The target is a heavy-metal-associated domain-containing protein from Marinilactibacillus.

Target sequence: MKQQLTIKGMKCEGCVNNVQQNLASISTVEKVSVDLDNQTADVDSLTGITEEEAQEALAATAYQVTAIQ

Starting minibinder: GGPEIKEVDLTLENAEEILKKMKPGEIYEVRVEDKKVAEKIEEIVRKVREEAGLKLVVMYLKASKKEKEIVMLIHAKPQ

Computed backbone of the complex, before any changes:
């Protein structure tokens, strides 16, 4: 299942690695592609993820999930 | 510290063998010439997930539109 997250606060390349690894920690996630210019992450998962799951994965960070499509 | 990223030369011929031997927590950095090769490696990753039971995640960085090569990170998630 393919979803796109919009992530507020992701402004530098160091942020991207952090976002990628935290989203990848979600058990159903198989692929993460981060676009820094658009502040988005494309996530492929087995069953889909919720905004709550995404926010929890980023809970130790300053980044906020503002949309999931 | 955190997980160490290791640069690995993957080919379509060796990828399955190399990926099957990944240890939980490892991240391999793989540079590929184009999207078609990246997609074929993704198919091999899917095969390894099924056959070896490894929790592999593929990660791409689009931090710069000027890069000529595609950089894939392949992470074997902790069990």
């Amino acid at each position: 299942m393919k979803q796109q997250l919009t992530i507020k606060g992701m402004k530098c390349e160091g942020c991207v690695n952090n976002v990628q690894q935290n989203l990848a920690s979600i058990s159903t996630v198989e692929k993460v592609s981060v676009d820094l210019d658009n502040q988005t992450a494309d996530v492929d998962s087995l069953t889909g993820i919720t905004e709550e799951e995404a926010q929890e994965a980023l809970a130790a960070t300053a980044y906020q999930v503002t949309a999931i499509q | 510290g955190g997980p160490e990223i290791k640069e690995v030369d993957l080919t379509l011929e060796n990828a399955e063998e190399i990926l099957k031997k990944m240890k939980p927590g490892e991240i391999y950095e793989v540079r590929v010439e184009d999207k078609k090769v990246a997609e074929k490696i993704e198919e091999i990753v899917r095969k390894v997930r099924e056959e070896a039971g490894l929790k592999l995640v593929v990660m791409y960085l689009k931090a710069s539109k000027k890069e000529k090569e595609i950089v894939m990170l392949i992470h074997a998630k902790p069990q």

All structures here are computed, and the effect of each sequence change is inferred from those predictions rather than measured.

The first mutant combines V57L, Y60F and K62E in the binder's third strand. V57 packs against target A24 and E30, while Y60 and K62 pair their backbones with the target strand at V32 and V34. Introduced into the starting design, the replacements produce a large predicted loss in binding. No reliable complex emerges, and the blame cannot be divided among them.

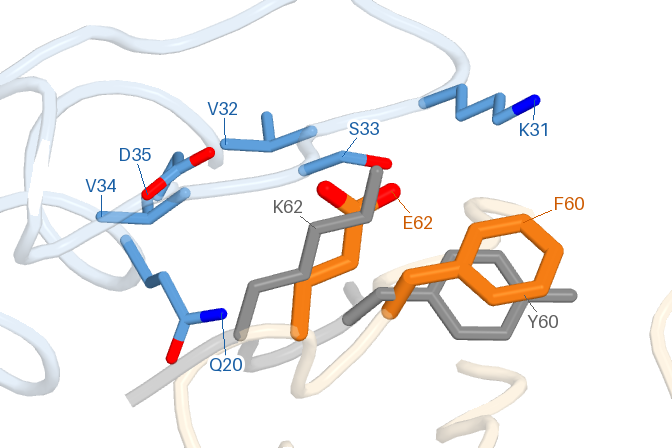
Y60F and K62E beside target Q20 and K31 through D35, with old side chains gray, new ones orange and target residues blue. Dashes in these pictures mark polar contacts in a single prediction; the text goes by what most predictions agree on, which may be fewer bonds.

The K77L mutant, also built from the starting design, replaces a fourth-strand lysine that hydrogen-bonds to the target backbone at A24, I26 and V29. It is predicted to be much the stronger binder and becomes the baseline. Leucine packs on target A24, and binder I27, K55 and L61 gain contacts with target Q21, S27 and V34, respectively. Nonpolar packing probably suits this helix end better than a charge that is costly to desolvate.

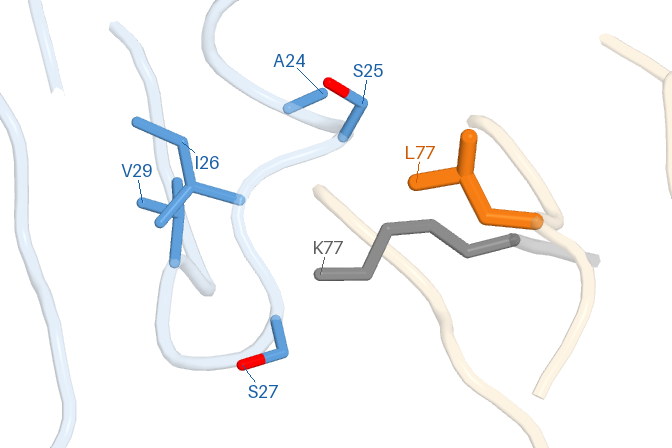
K77L beside target A24, S25, I26, S27 and V29.

Next come E42Q, R49M and K62E, removing binder side chains that form salt bridges with target K31, E30 and D35, respectively. The combination is computed to be strongly affinity-lowering, with no convincing docking. Lost charge pairing is a plausible cause, though no single replacement is isolated.

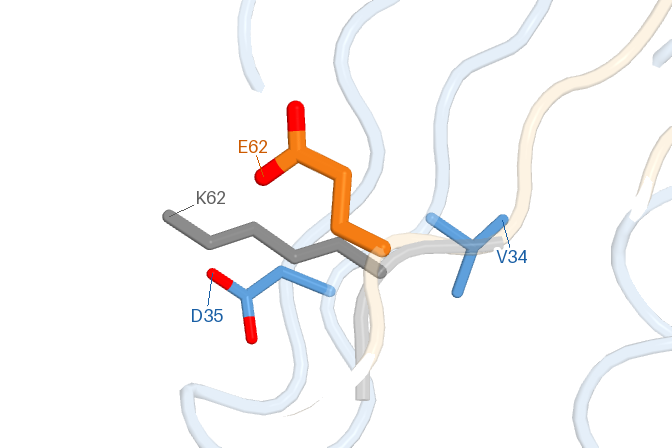
K62E beside target V34 and D35.

E42D shortens the glutamate in the binder's second helix that packs and forms a salt bridge with target K31. Predicted affinity falls sharply, and the placement of the binder becomes uncertain. The charge is unchanged, so I suspect the length of the side chain matters.

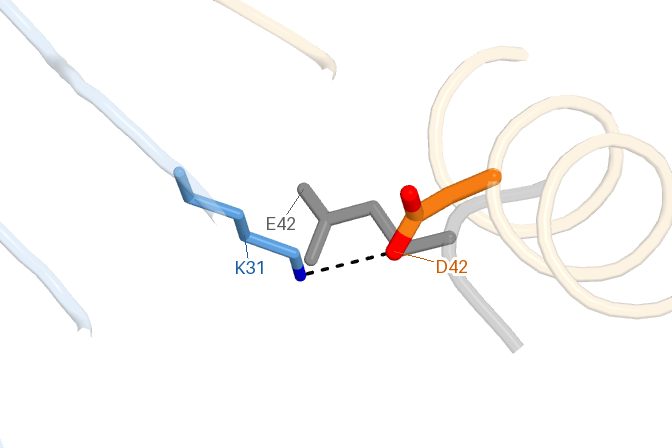
E42D beside target K31.

L56I changes a third-strand residue that only grazes target E30. Its modelled effect on binding, judged against the baseline, is a large reduction. Isoleucine makes the same marginal contact, and binder K55 even gains a hydrogen bond to the backbone of target S27. The contacts do not explain this result.

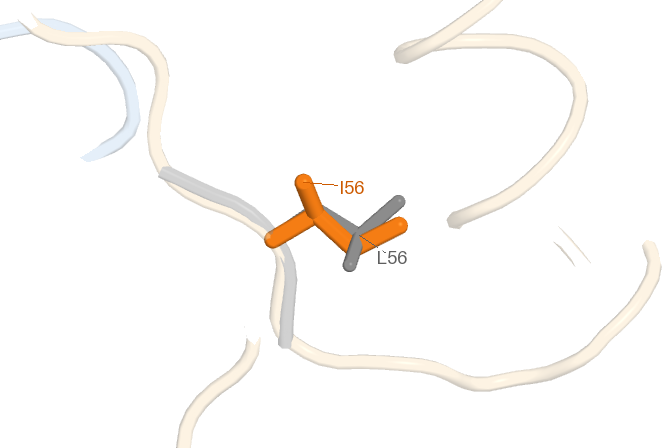
L56I, with no target residue near enough to be drawn.

R49M replaces the second-helix arginine that lies against target E30, pairing with its charge and hydrogen-bonding to its backbone. The expectation is that it greatly weakens binding, and no dependable complex forms. Methionine could still pack but offers neither polar interaction, which suggests that those are what count.

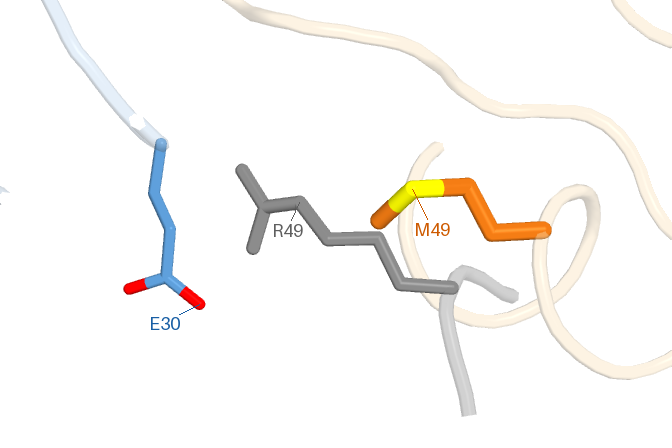
R49M beside target E30.

V57M lengthens the binder valine nestled against target A24, V29 and E30. In the baseline it produces a large predicted loss in binding, leaving no credible arrangement of the chains. The site may be too snug for a longer side chain.

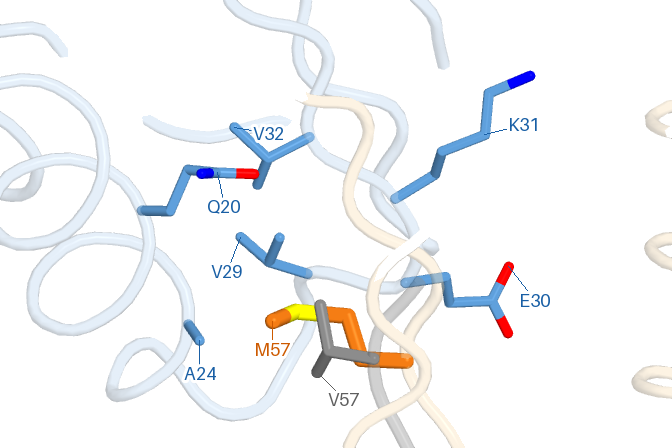
V57M among target Q20, A24 and V29 through V32.

The Y60R mutant exchanges the binder tyrosine that packs on target K31 and S33 and makes backbone hydrogen bonds to target Q20, V32 and V34. It is predicted to be a far weaker binder, without a well-defined docking. Arginine could keep the backbone bonds, so the likelier problems are the missing ring and a positive charge beside target K31.

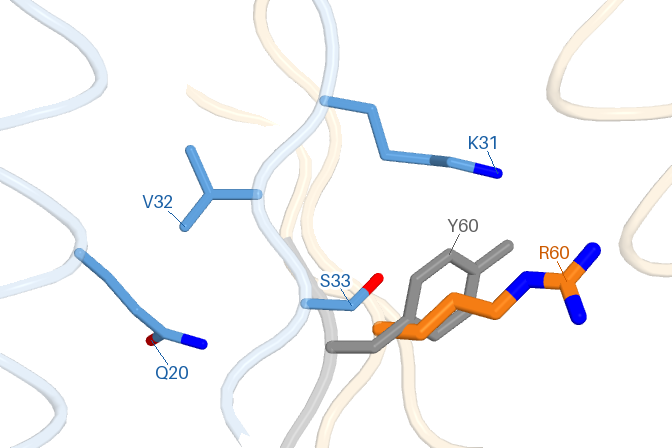
Y60R, laid onto the baseline's pose, beside target Q20, K31, V32 and S33.

L61A trims a third-strand leucine that packs against target E13, V16 and V34. It is computed to be affinity-enhancing and joins K77L in the baseline. Alanine only brushes target V16, Q20 and V34, and binder H75 stops packing on target Q21. Fewer contacts would not explain a gain, but a small side chain may let the paired strands settle more comfortably.

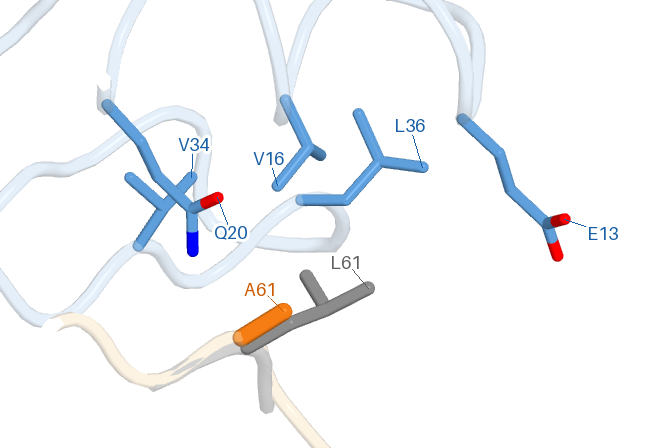
L61A among target E13, V16, Q20, V34 and L36.

V57A shrinks the binder valine that rests on target A24, V29 and E30. Predicted affinity falls steeply. Alanine scarcely reaches these residues, and although binder M59 picks up target Q21 and A24, binder K55 loses its hydrogen bonds to the target backbone at A24 and I26. Taken with V57M, this suggests a site fitted closely to valine's size and shape.

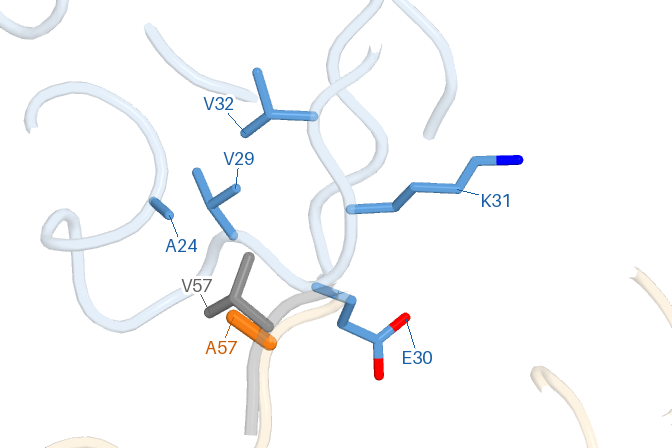
V57A among target A24 and V29 through V32.

H75L replaces a fourth-strand histidine now in only slight contact with target Q21. Its predicted effect on binding is roughly neutral, and the baseline keeps histidine. Leucine skims target A24, while binder L77 loses its packing there. The position seems peripheral.

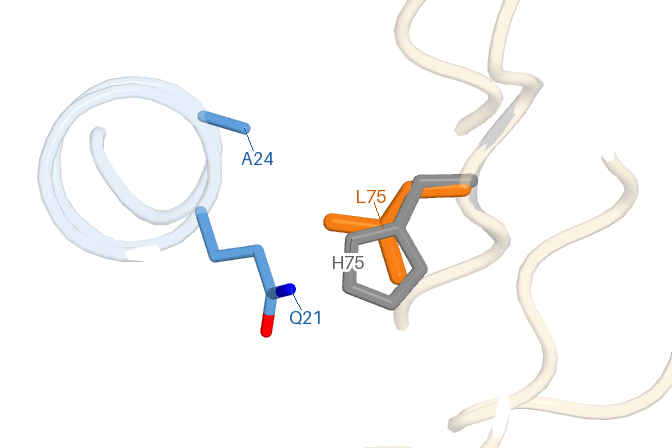
H75L beside target Q21 and A24.

E42Q, R49S and K55Y come together. Binder E42 and R49 form the salt bridges to target K31 and E30, while K55 hydrogen-bonds to the target backbone at A24 and I26 and packs on S27. The set is expected to weaken binding severely, and the binder finds no clear position. Losing the arginine could be enough, given R49M, but the contributions are not separable.

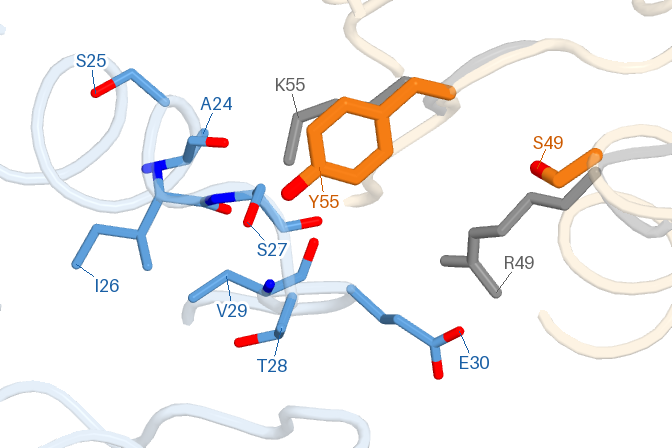
K55Y and R49S, laid onto the baseline's pose, beside target A24 through E30.

Another mutant carries I27T, K55N and Y60P. Binder I27 packs on target Q21 from the second strand, K55 holds the end of the target helix, and Y60 pairs with the target strand. Together the replacements produce a large predicted loss in binding and no trustworthy complex. Proline lacks the amide hydrogen that strand pairing needs, making it a natural suspect, though it is not tested alone.

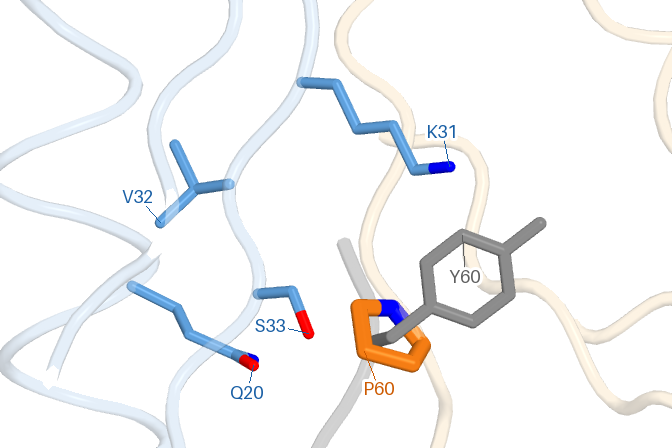
Y60P beside target Q20, K31, V32 and S33.

The V57Y, A61K and K65T mutant changes the valine against target A24, V29 and E30, the alanine near target V16, and a binder loop lysine with no consistent contact. It is modelled as much weaker than the baseline, with its docking unresolved. Crowding at binder positions 57 and 61 would fit the single replacements there, but remains an inference.

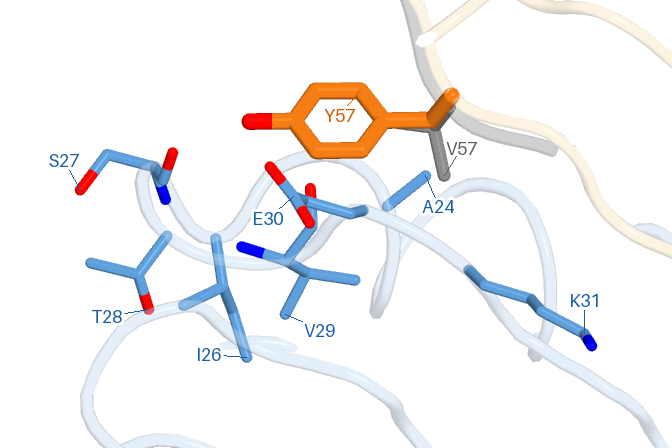
V57Y, laid onto the baseline's pose, beside target A24 and I26 through K31.

E7P, K55R and L73K follow. Binder E7, in the first strand, has no regular target contact, K55 bonds to the target backbone at A24 and I26, and L73, in the fourth strand, lightly touches target Q20. The combination is predicted to be affinity-enhancing, and all three enter the baseline. P7 stays clear of the target, R55 preserves the lysine's contacts, and K73 hydrogen-bonds to target N17 and Q20. A donor suits those amide side chains and may account for the gain, but no mutant isolates it.

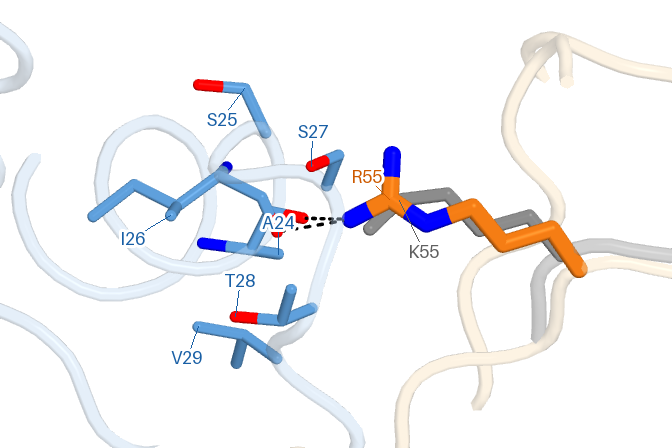
K55R beside target A24 through V29.

I5P alters a first-strand residue at the fringe of target N17 and Q21. Predicted affinity holds about steady, and the baseline is unchanged. Proline makes no lasting contact and binder P3 comes off target Q21, so these edge contacts appear dispensable.

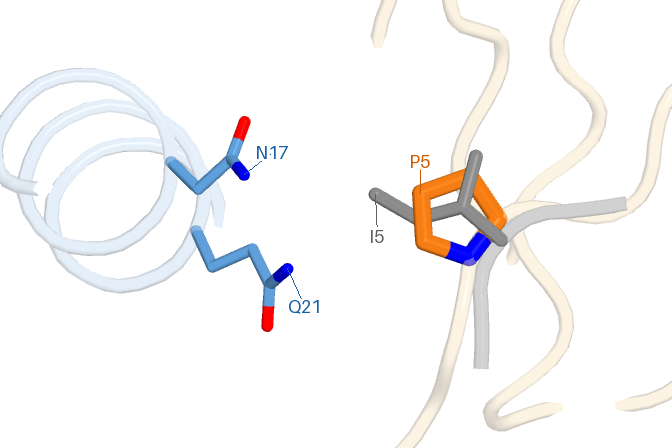
I5P beside target N17 and Q21.

M59Q replaces the third-strand methionine that packs on target Q20. The computed effect on binding is a reduction. Glutamine still packs there, but binder K73 loses its hydrogen bond to Q20. An extra amide may disturb the polar arrangement that methionine simply supports.

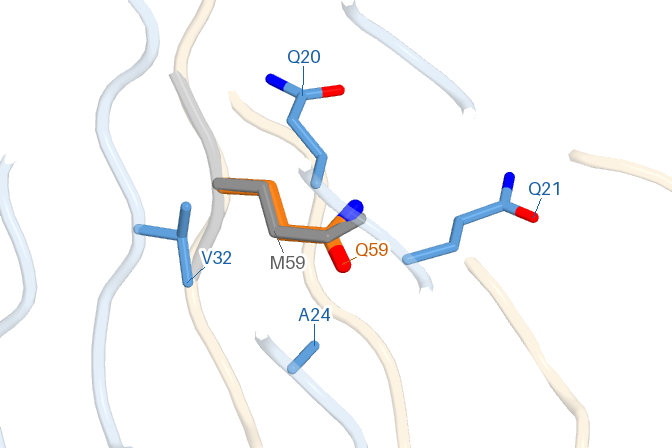
M59Q among target Q20, Q21, A24 and V32.

L77E puts an acid in place of the binder leucine lying on target A24. It is expected to weaken binding. Glutamate keeps that contact, while binder P3 loses its packing on target Q21. With leucine outperforming both lysine and glutamate, this spot seems to prefer a nonpolar side chain to either charge.

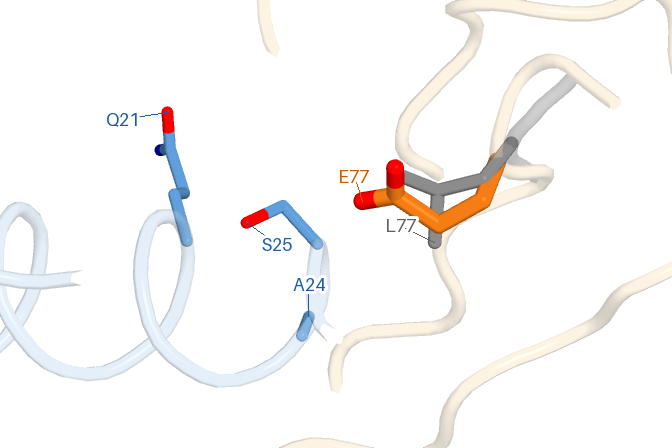
L77E beside target Q21, A24 and S25.

E42D returns on the current baseline, where the glutamate still packs and pairs with target K31. It produces a predicted loss in binding, smaller than before. This time the complex holds and aspartate keeps the salt bridge, but the packing on K31 goes, as does that of binder P3 on target Q21. Glutamate's extra methylene probably provides useful contact beyond the charge pair.

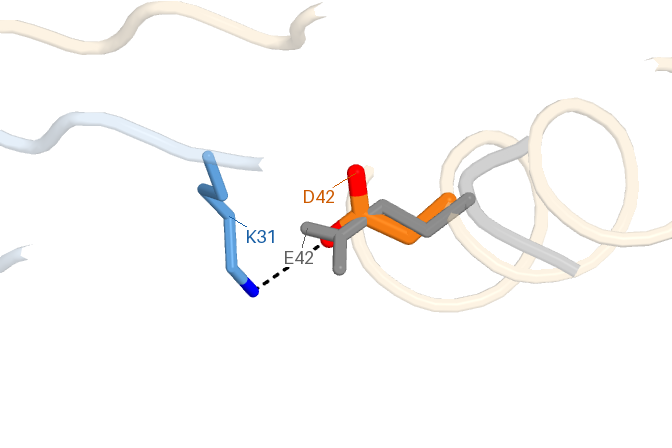
E42D beside target K31.

The best design overall carries E7P, K55R, L61A, L73K and K77L. It is predicted to bind far better than the starting design, and its interface is modelled with confidence.

Final sequence: GGPEIKPVDLTLENAEEILKKMKPGEIYEVRVEDKKVAEKIEEIVRKVREEAGLRLVVMYAKASKKEKEIVMKIHALPQ

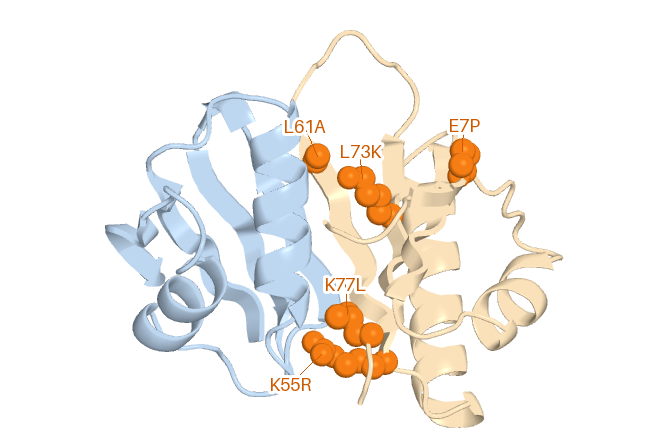
The final complex, with the target pale blue, the binder pale orange and side chains that differ from the start as orange spheres.

The predictions favor a binder that extends the target's sheet, with binder V58, Y60 and K62 pairing their backbones along target E30, V32, V34 and L36. Complementary charges flank that pairing: a full-length glutamate at binder position 42 for target K31, and arginine at 49 for target E30. Tyrosine at 60 covers target K31 and S33.

Against the target helix, the predictions favor nonpolar side chains of the proper size: valine at 57, methionine at 59, a small alanine at 61 and leucine at 77. The best design also offers hydrogen-bond donors, R55 to the target backbone at A24 and I26, and K73 to target N17 and Q20, although their individual value is untested. Binder positions 5 and 75 look tolerant. The changes to avoid are resizing V57, shortening E42, neutralizing R49, placing a charge at 60 or 77, putting proline in the pairing strand and, for reasons that remain unclear, exchanging L56 for isoleucine.